# Side-chain replacements in an antibody against RsbW

The target is the anti-sigma-F factor RsbW from Mycobacteriaceae: MTETHTAPSGSHADDRSLTFQTAARLDNLAMIRTVVAAAATLDDADMDTVADLKLATDEACTRLIRASVPEATLTVRLDFHSDRLGIVAFTNCLPGEVFPLDSFSWHVLSSLVDHVETFEEDDPTGSARRIVGVTMITGRDATAAVQVAHG

The starting antibody Fv, numbered sequentially within VH and within VL: VH: QVQLVQSGAEVKKPGSSVKVSCKASGYIFLHHAMNWVRQAPGQGLEYLGIIEPLFDTTNYNEKFKGRVTITADKSTSTAYMELSSLRSEDTAVYYCARNGLLNYYPGHTMSVWGQGTMVTVSS VL: DVVMTQSPLSLPVTLGQPASISCRSSQSLVNSDGDNDLYWFQQRPGQSPRRLIYQGSNRISGVPDRFSGSGSGTDFTLKISRVEAEDVGVYYCMQTRESPITFGQGTKLEIK

All structures and binding effects here are computed rather than measured, and they may be mistaken.

## VH beside the target's strands and Pro124 loop

The first step is VH H108Q in CDR-H3, where the histidine only grazes target Pro124. The predicted effect is positive, and this variant becomes the running best. Glutamine packs against Pro124 and the pose shifts, so that VH Tyr104 gains a hydrogen bond to target Thr75 while VL Ile101 leaves target Gly10. The benefit may come from this repositioning as much as from the local packing.

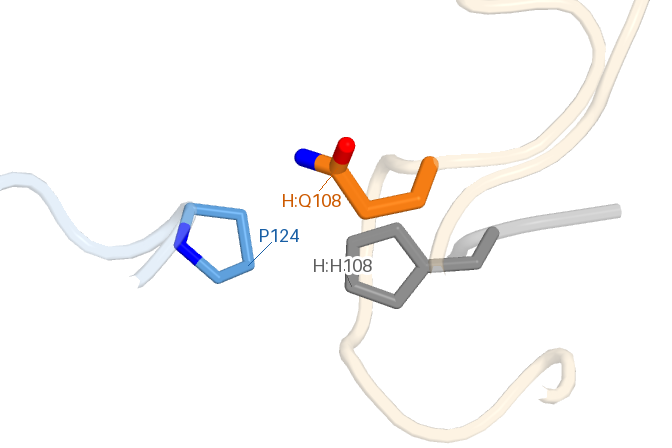
VH H108Q beside target Pro124, with the old side chain in gray, the new one in orange and the target in blue. Only one of the repeated predictions is pictured each time, with dashes for its possible hydrogen bonds; the discussion ignores those that don't recur across predictions.

Next comes VH I28R/F55Y. In CDR-H1, Ile28 rests on target Phe119, and in CDR-H2, Phe55 lies against target Asp79, His81 and Arg84. Together the replacements have a positive predicted effect, and both are carried forward.

VH Arg28 still touches Phe119, and adds a salt bridge to target Glu117, a hydrogen bond to the backbone of target Thr118, and another from its own backbone to target Glu121. VH Tyr55 keeps the ring's old neighbors, reaches target Gly86 and Ile137, and hydrogen-bonds to Asp79 and, through its backbone, to Arg84. The pose shifts again, and VH Gln108 loses its packing on target Pro124. A ring bearing a hydroxyl plausibly suits a patch containing a carboxylate, but neither replacement can be credited alone.

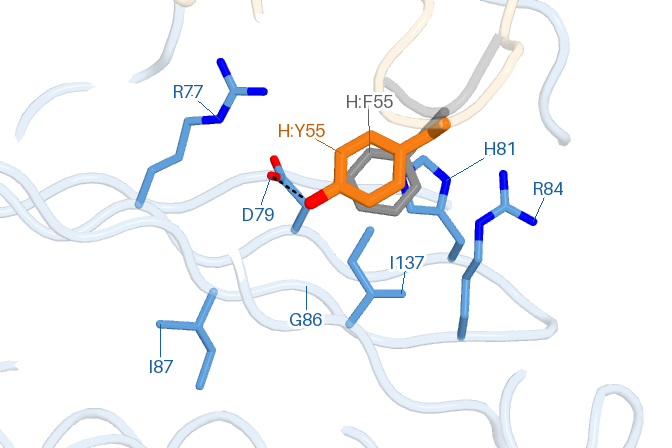
VH F55Y among target Arg77, Asp79, His81, Arg84, Gly86 and Ile137.

## CDR-L1 and CDR-H1

VL D33Q removes a negative charge from a CDR-L1 residue that brushes target Thr2. The predicted effect is neutral, so the running best stands. The pose moves and the glutamine finds no lasting partner, which suggests that little depends on this side chain.

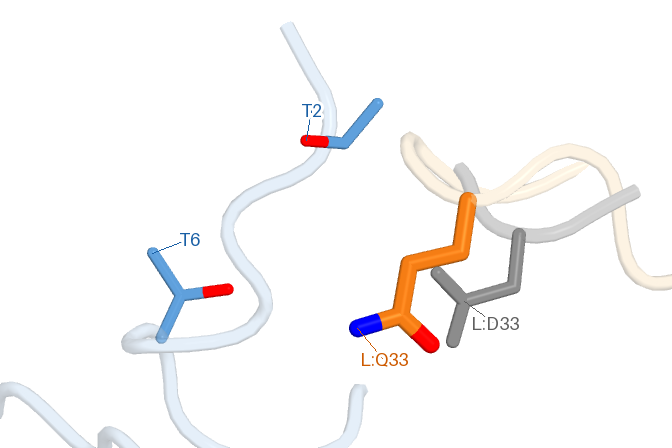
VL D33Q near target Thr2 and Thr6.

VH R28S takes away the long side chain that pairs with target Glu117 and reaches Thr118 and Phe119. Here the predicted effect is positive, and serine enters the running best. Only the hydrogen bond from its backbone to target Glu121 remains, so the contacts do not explain the gain. One possibility is that ordering a flexible arginine and stripping away its water costs more than its contacts repay.

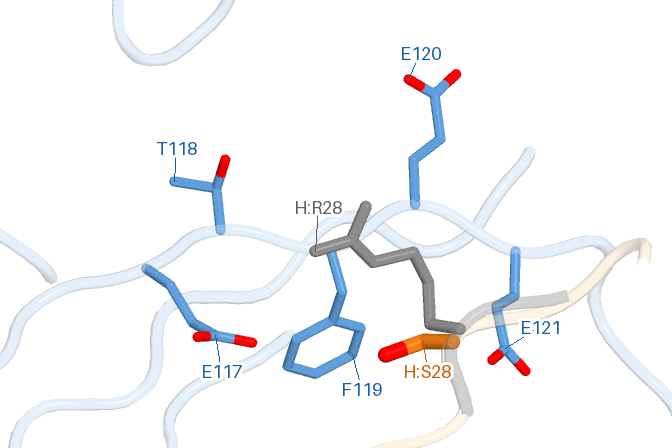
VH R28S alongside the target stretch from Glu117 to Glu121.

## CDR-H3 around target Phe90

VH Y104D is paired with VL D37W. The tyrosine covers target Thr19, Gln21, Thr75 and Phe90, hydrogen-bonding to Gln21 and Thr75, while the VL aspartate hydrogen-bonds to target Thr6. The pair has a negative predicted effect and is dropped. VH Asp104 retains only Phe90, and VH Tyr105 loses target Thr125 and Ile131. VL Trp37 packs against target His5 and Thr6 without the hydrogen bond. New contacts form elsewhere, but probably cannot make up for the missing ring, although the VL replacement may share the blame.

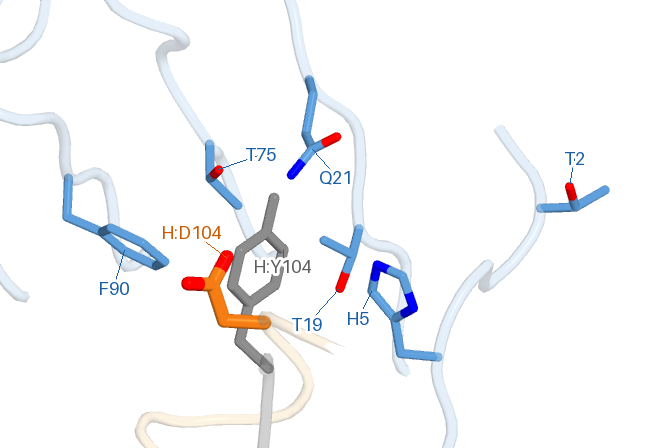
VH Y104D with target Thr19, Gln21, Thr75 and Phe90.

VH L30Y/Y104S puts a small, uncharged residue in place of the same tyrosine and enlarges a CDR-H1 leucine that touches target Glu117. The predicted effect is negative, and neither is kept. VH Tyr30 still meets Glu117, whereas VH Ser104 holds only target Phe90. Serine has a hydroxyl but lacks the ring's reach and surface. Both steps point to a need for VH Tyr104, though neither tests it alone.

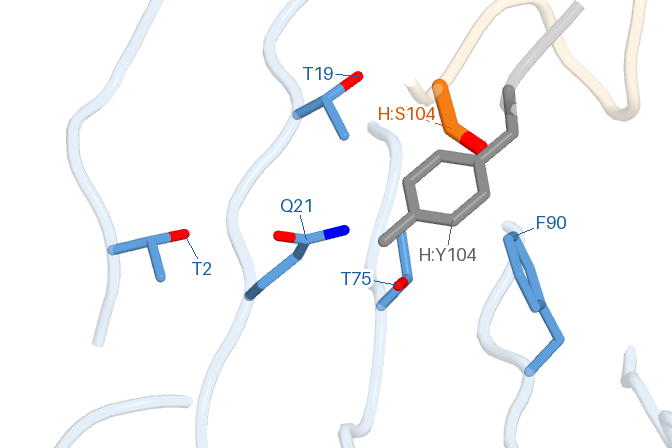
VH Y104S facing target Thr19, Gln21, Thr75 and Phe90.

In VH T58H/Y105T, the original threonine makes a backbone-to-backbone hydrogen bond with target Gly10, and the tyrosine leans on target Pro124, Thr125 and Ile131. Predicted binding hardly changes, and the running best stays. VH His58 preserves the bond, as a main-chain contact allows, while VH Thr105 has no stable contact. The ring at 105 therefore seems dispensable, unless the histidine offsets its loss.

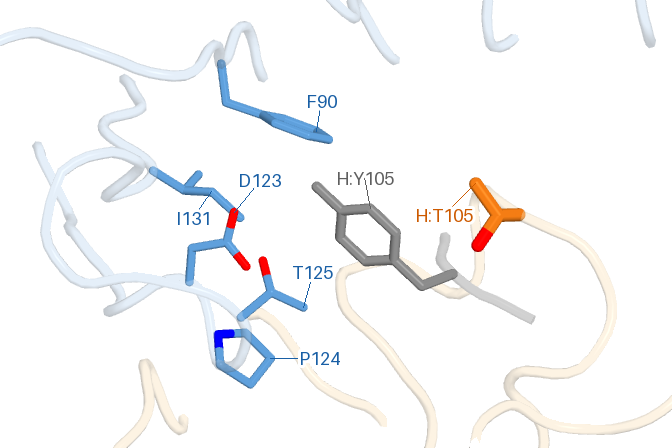
VH Y105T near target Phe90, Pro124, Thr125 and Ile131.

The next step joins VH L102I with VL N31R. The leucine sits against target Arg77, Val88 and Phe90, with its backbone hydrogen-bonded to Arg77, and the asparagine just reaches target Thr6. The predicted effect is negative, so both are set aside. VH Ile102 keeps the packing partners but loses the backbone bond, and VL Arg31 holds nothing steadily. VH Tyr104 also loses its bond to target Thr75. Isoleucine branches close to the main chain and may distort the loop, though an effect of the arginine cannot be excluded.

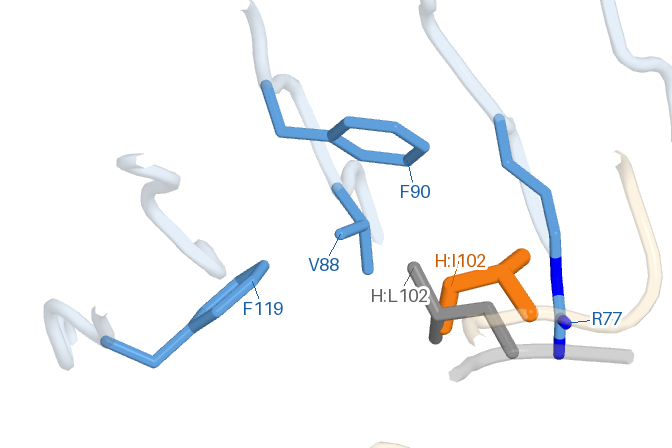
VH L102I against target Arg77, Val88, Phe90 and Phe119.

## The target's N-terminal loop

VH I50L moves the branch point of a CDR-H2 side chain that contacts target Pro8 and Ser9. With a neutral predicted effect, it is not adopted. Leucine keeps Pro8 and gives up Ser9, suggesting that the exact shape matters little here.

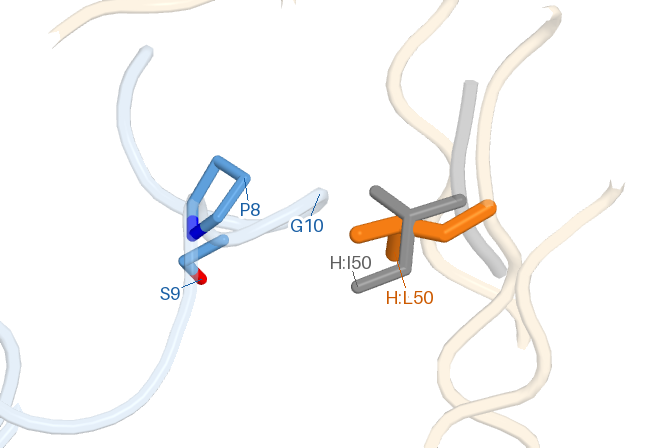
VH I50L beside target Pro8, Ser9 and Gly10.

In CDR-L3, VL T96S trims a methyl group from a residue in faint contact with target Thr6 and Pro8. The prediction is level with the running best, which is retained. Serine makes no persistent contact, and VH Thr57 comes away from target Gly10. These contacts appear to contribute little.

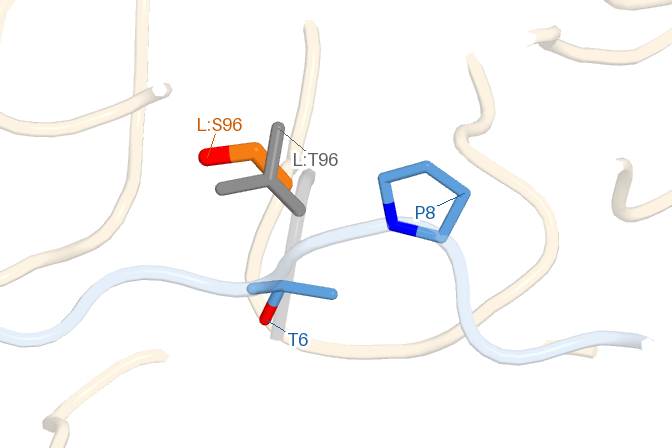
VL T96S with target Thr6 and Pro8.

## The strands carrying target Asp79 and Phe119

VH Y55W comes together with VL Q55Y. The VH tyrosine hydrogen-bonds to target Asp79 and covers the patch around His81 and Ile137, while the VL glutamine has no regular partner. The predicted effect is neutral, and the pair is not taken up. VH Trp55 keeps the packing and the backbone bond to target Arg84 but loses the bond to Asp79, and VL Tyr55 skims target His5 and Thr6. Aromatic coverage may matter more than the hydroxyl, although new bonds from VH Thr58 and Asn59 to the target's N-terminal loop could be compensating.

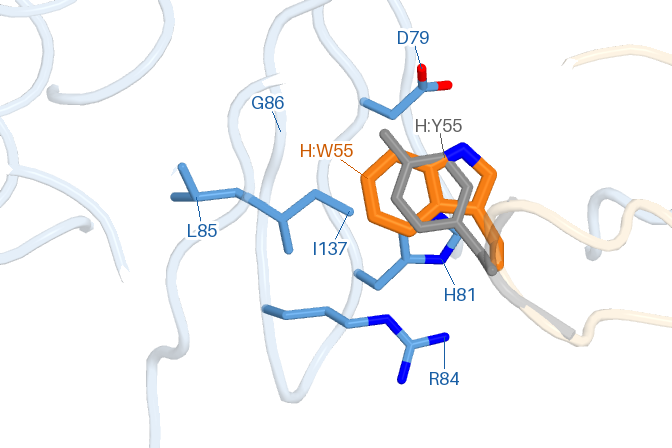
VH Y55W among target Asp79, His81, Arg84, Gly86 and Ile137.

VH L101N places an amide of similar size where leucine packs against target Phe119 and Ile131. This replacement has a negative predicted effect, so leucine stays. Asparagine keeps Phe119 and gains a hydrogen bond to target Glu121, but it loses Ile131, and the bond from VH Tyr104 to target Thr75 disappears. An amide already bonds well to water, so its new bond probably cannot repay the lost hydrophobic packing.

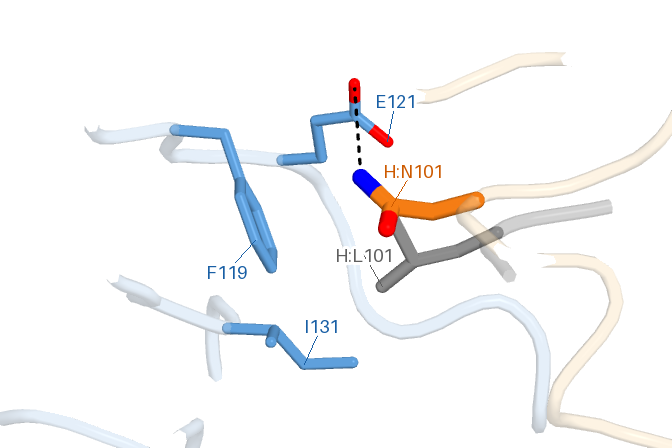
VH L101N with target Phe119, Glu121 and Ile131.

## VL and CDR-H2 along the target's N-terminus

VL E98N shortens and neutralizes a CDR-L3 glutamate that lightly touches target Thr6. Little changes in predicted binding, and the running best holds. Asparagine has no settled contact with the target, so the charge here seems unimportant.

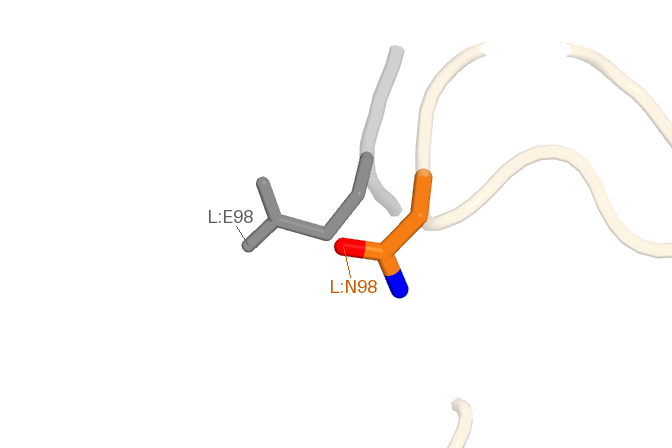
VL E98N, with no target residue near enough to be drawn.

VL Q55S shrinks the CDR-L2 glutamine, which has no consistent contact with the target. The predicted effect is neutral, and glutamine is kept. Serine finds no partner either, as fits a position at the fringe of the interface.

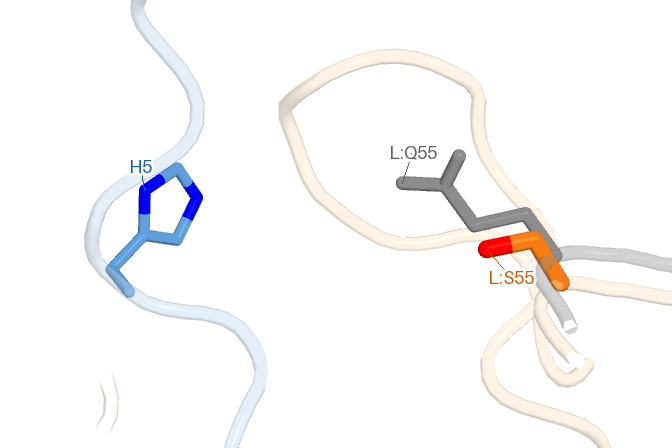
VL Q55S near target His5.

With VL R97Y, an aromatic ring replaces a CDR-L3 arginine that grazes target Thr6. The variant is predicted to bind about as well as the running best and is not carried forward. Tyrosine does not engage the target. Elsewhere, VH Asn59 gains a bond to the backbone of target Ser9, some packing is lost, and VL Asp33 nears the like-charged target Glu3. These changes may be minor or may cancel.

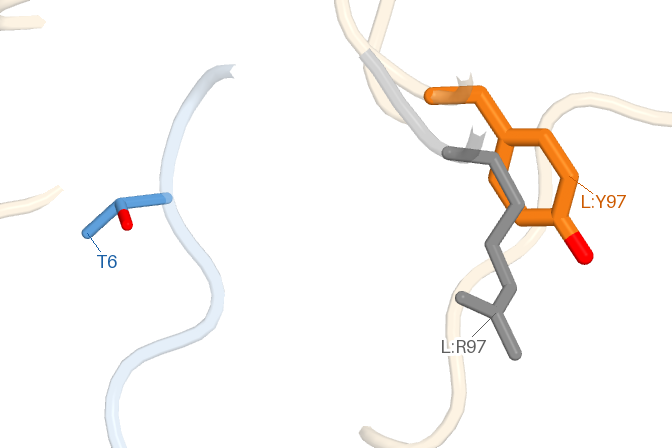
VL R97Y near target Thr6.

VH I50F tries a ring where isoleucine meets target Pro8 and Ser9. Its predicted effect is neutral, leaving isoleucine in place. Phenylalanine only brushes Ser9, and VH Thr57 loses target Gly10. Taken with the leucine variant, this suggests that packing at VH position 50 adds little.

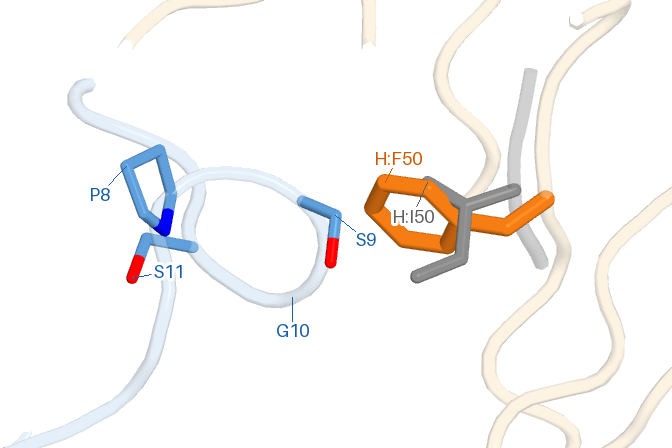
VH I50F along target Pro8, Ser9, Gly10 and Ser11.

## VH at target Glu121 and Arg77

VH H32N/L102Q alters a CDR-H1 histidine that packs against and hydrogen-bonds to target Glu121, along with the leucine seated on target Arg77, Val88 and Phe90. The predicted effect is strongly negative, and both replacements are discarded. In a shifted pose, VH Asn32 scarcely reaches Glu121, and VH Gln102 leaves the strands for a glancing contact with target Thr6. VH Ser28 loses its bond to Glu121, and VH Leu101 comes off target Phe119. A polar glutamine probably suits the Val88 and Phe90 patch poorly, but its share cannot be separated from the loss of the histidine.

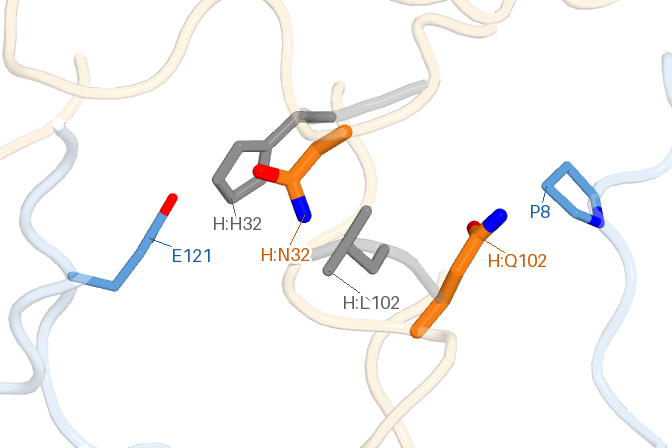
VH H32N/L102Q with target Pro8 and Glu121, the old binder laid onto the new pose.

## What RsbW wants from a binder

The best design of the series differs from the start by VH I28S/F55Y/H108Q and is predicted to bind far better, with a confidently modelled interface.

Its sequences are: VH: QVQLVQSGAEVKKPGSSVKVSCKASGYSFLHHAMNWVRQAPGQGLEYLGIIEPLYDTTNYNEKFKGRVTITADKSTSTAYMELSSLRSEDTAVYYCARNGLLNYYPGQTMSVWGQGTMVTVSS VL: DVVMTQSPLSLPVTLGQPASISCRSSQSLVNSDGDNDLYWFQQRPGQSPRRLIYQGSNRISGVPDRFSGSGSGTDFTLKISRVEAEDVGVYYCMQTRESPITFGQGTKLEIK

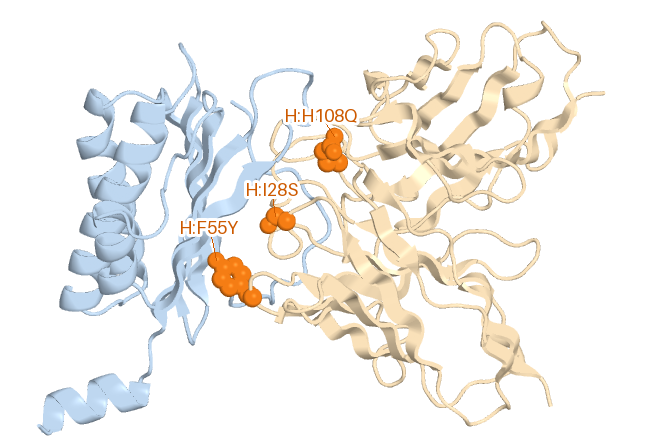
The whole final complex, with the target in pale blue, the binder in pale orange and the side chains that differ from the start as orange spheres.

The predictions favor an interface carried by VH on the target's strands. In CDR-H3, they favor hydrophobic Leu101 against target Phe119 and Ile131, Leu102 on target Val88 and Phe90 with its backbone bonded to Arg77, and Tyr104 combining aromatic packing with hydrogen bonds to target Gln21 and Thr75. Only VH position 101 is tested alone, so the other preferences are less certain.

Around this core, they favor a large aromatic at VH 55, tyrosine or apparently tryptophan, and serine over arginine at VH 28. Glutamine is preferred to histidine at VH 108, although it has no lasting target contact in the final model. VH His32 seems worth keeping against target Glu121, on the evidence of a paired replacement.

The predictions argue against polar replacements for the CDR-H3 leucines, short side chains at VH 104 and possibly branching near the backbone at VH 102. Replacements at VH 50 and lone replacements along the VL fringe leave predicted binding about the same. An added salt bridge or hydrogen bond does not by itself improve predicted binding, particularly when hydrophobic packing is given up for it.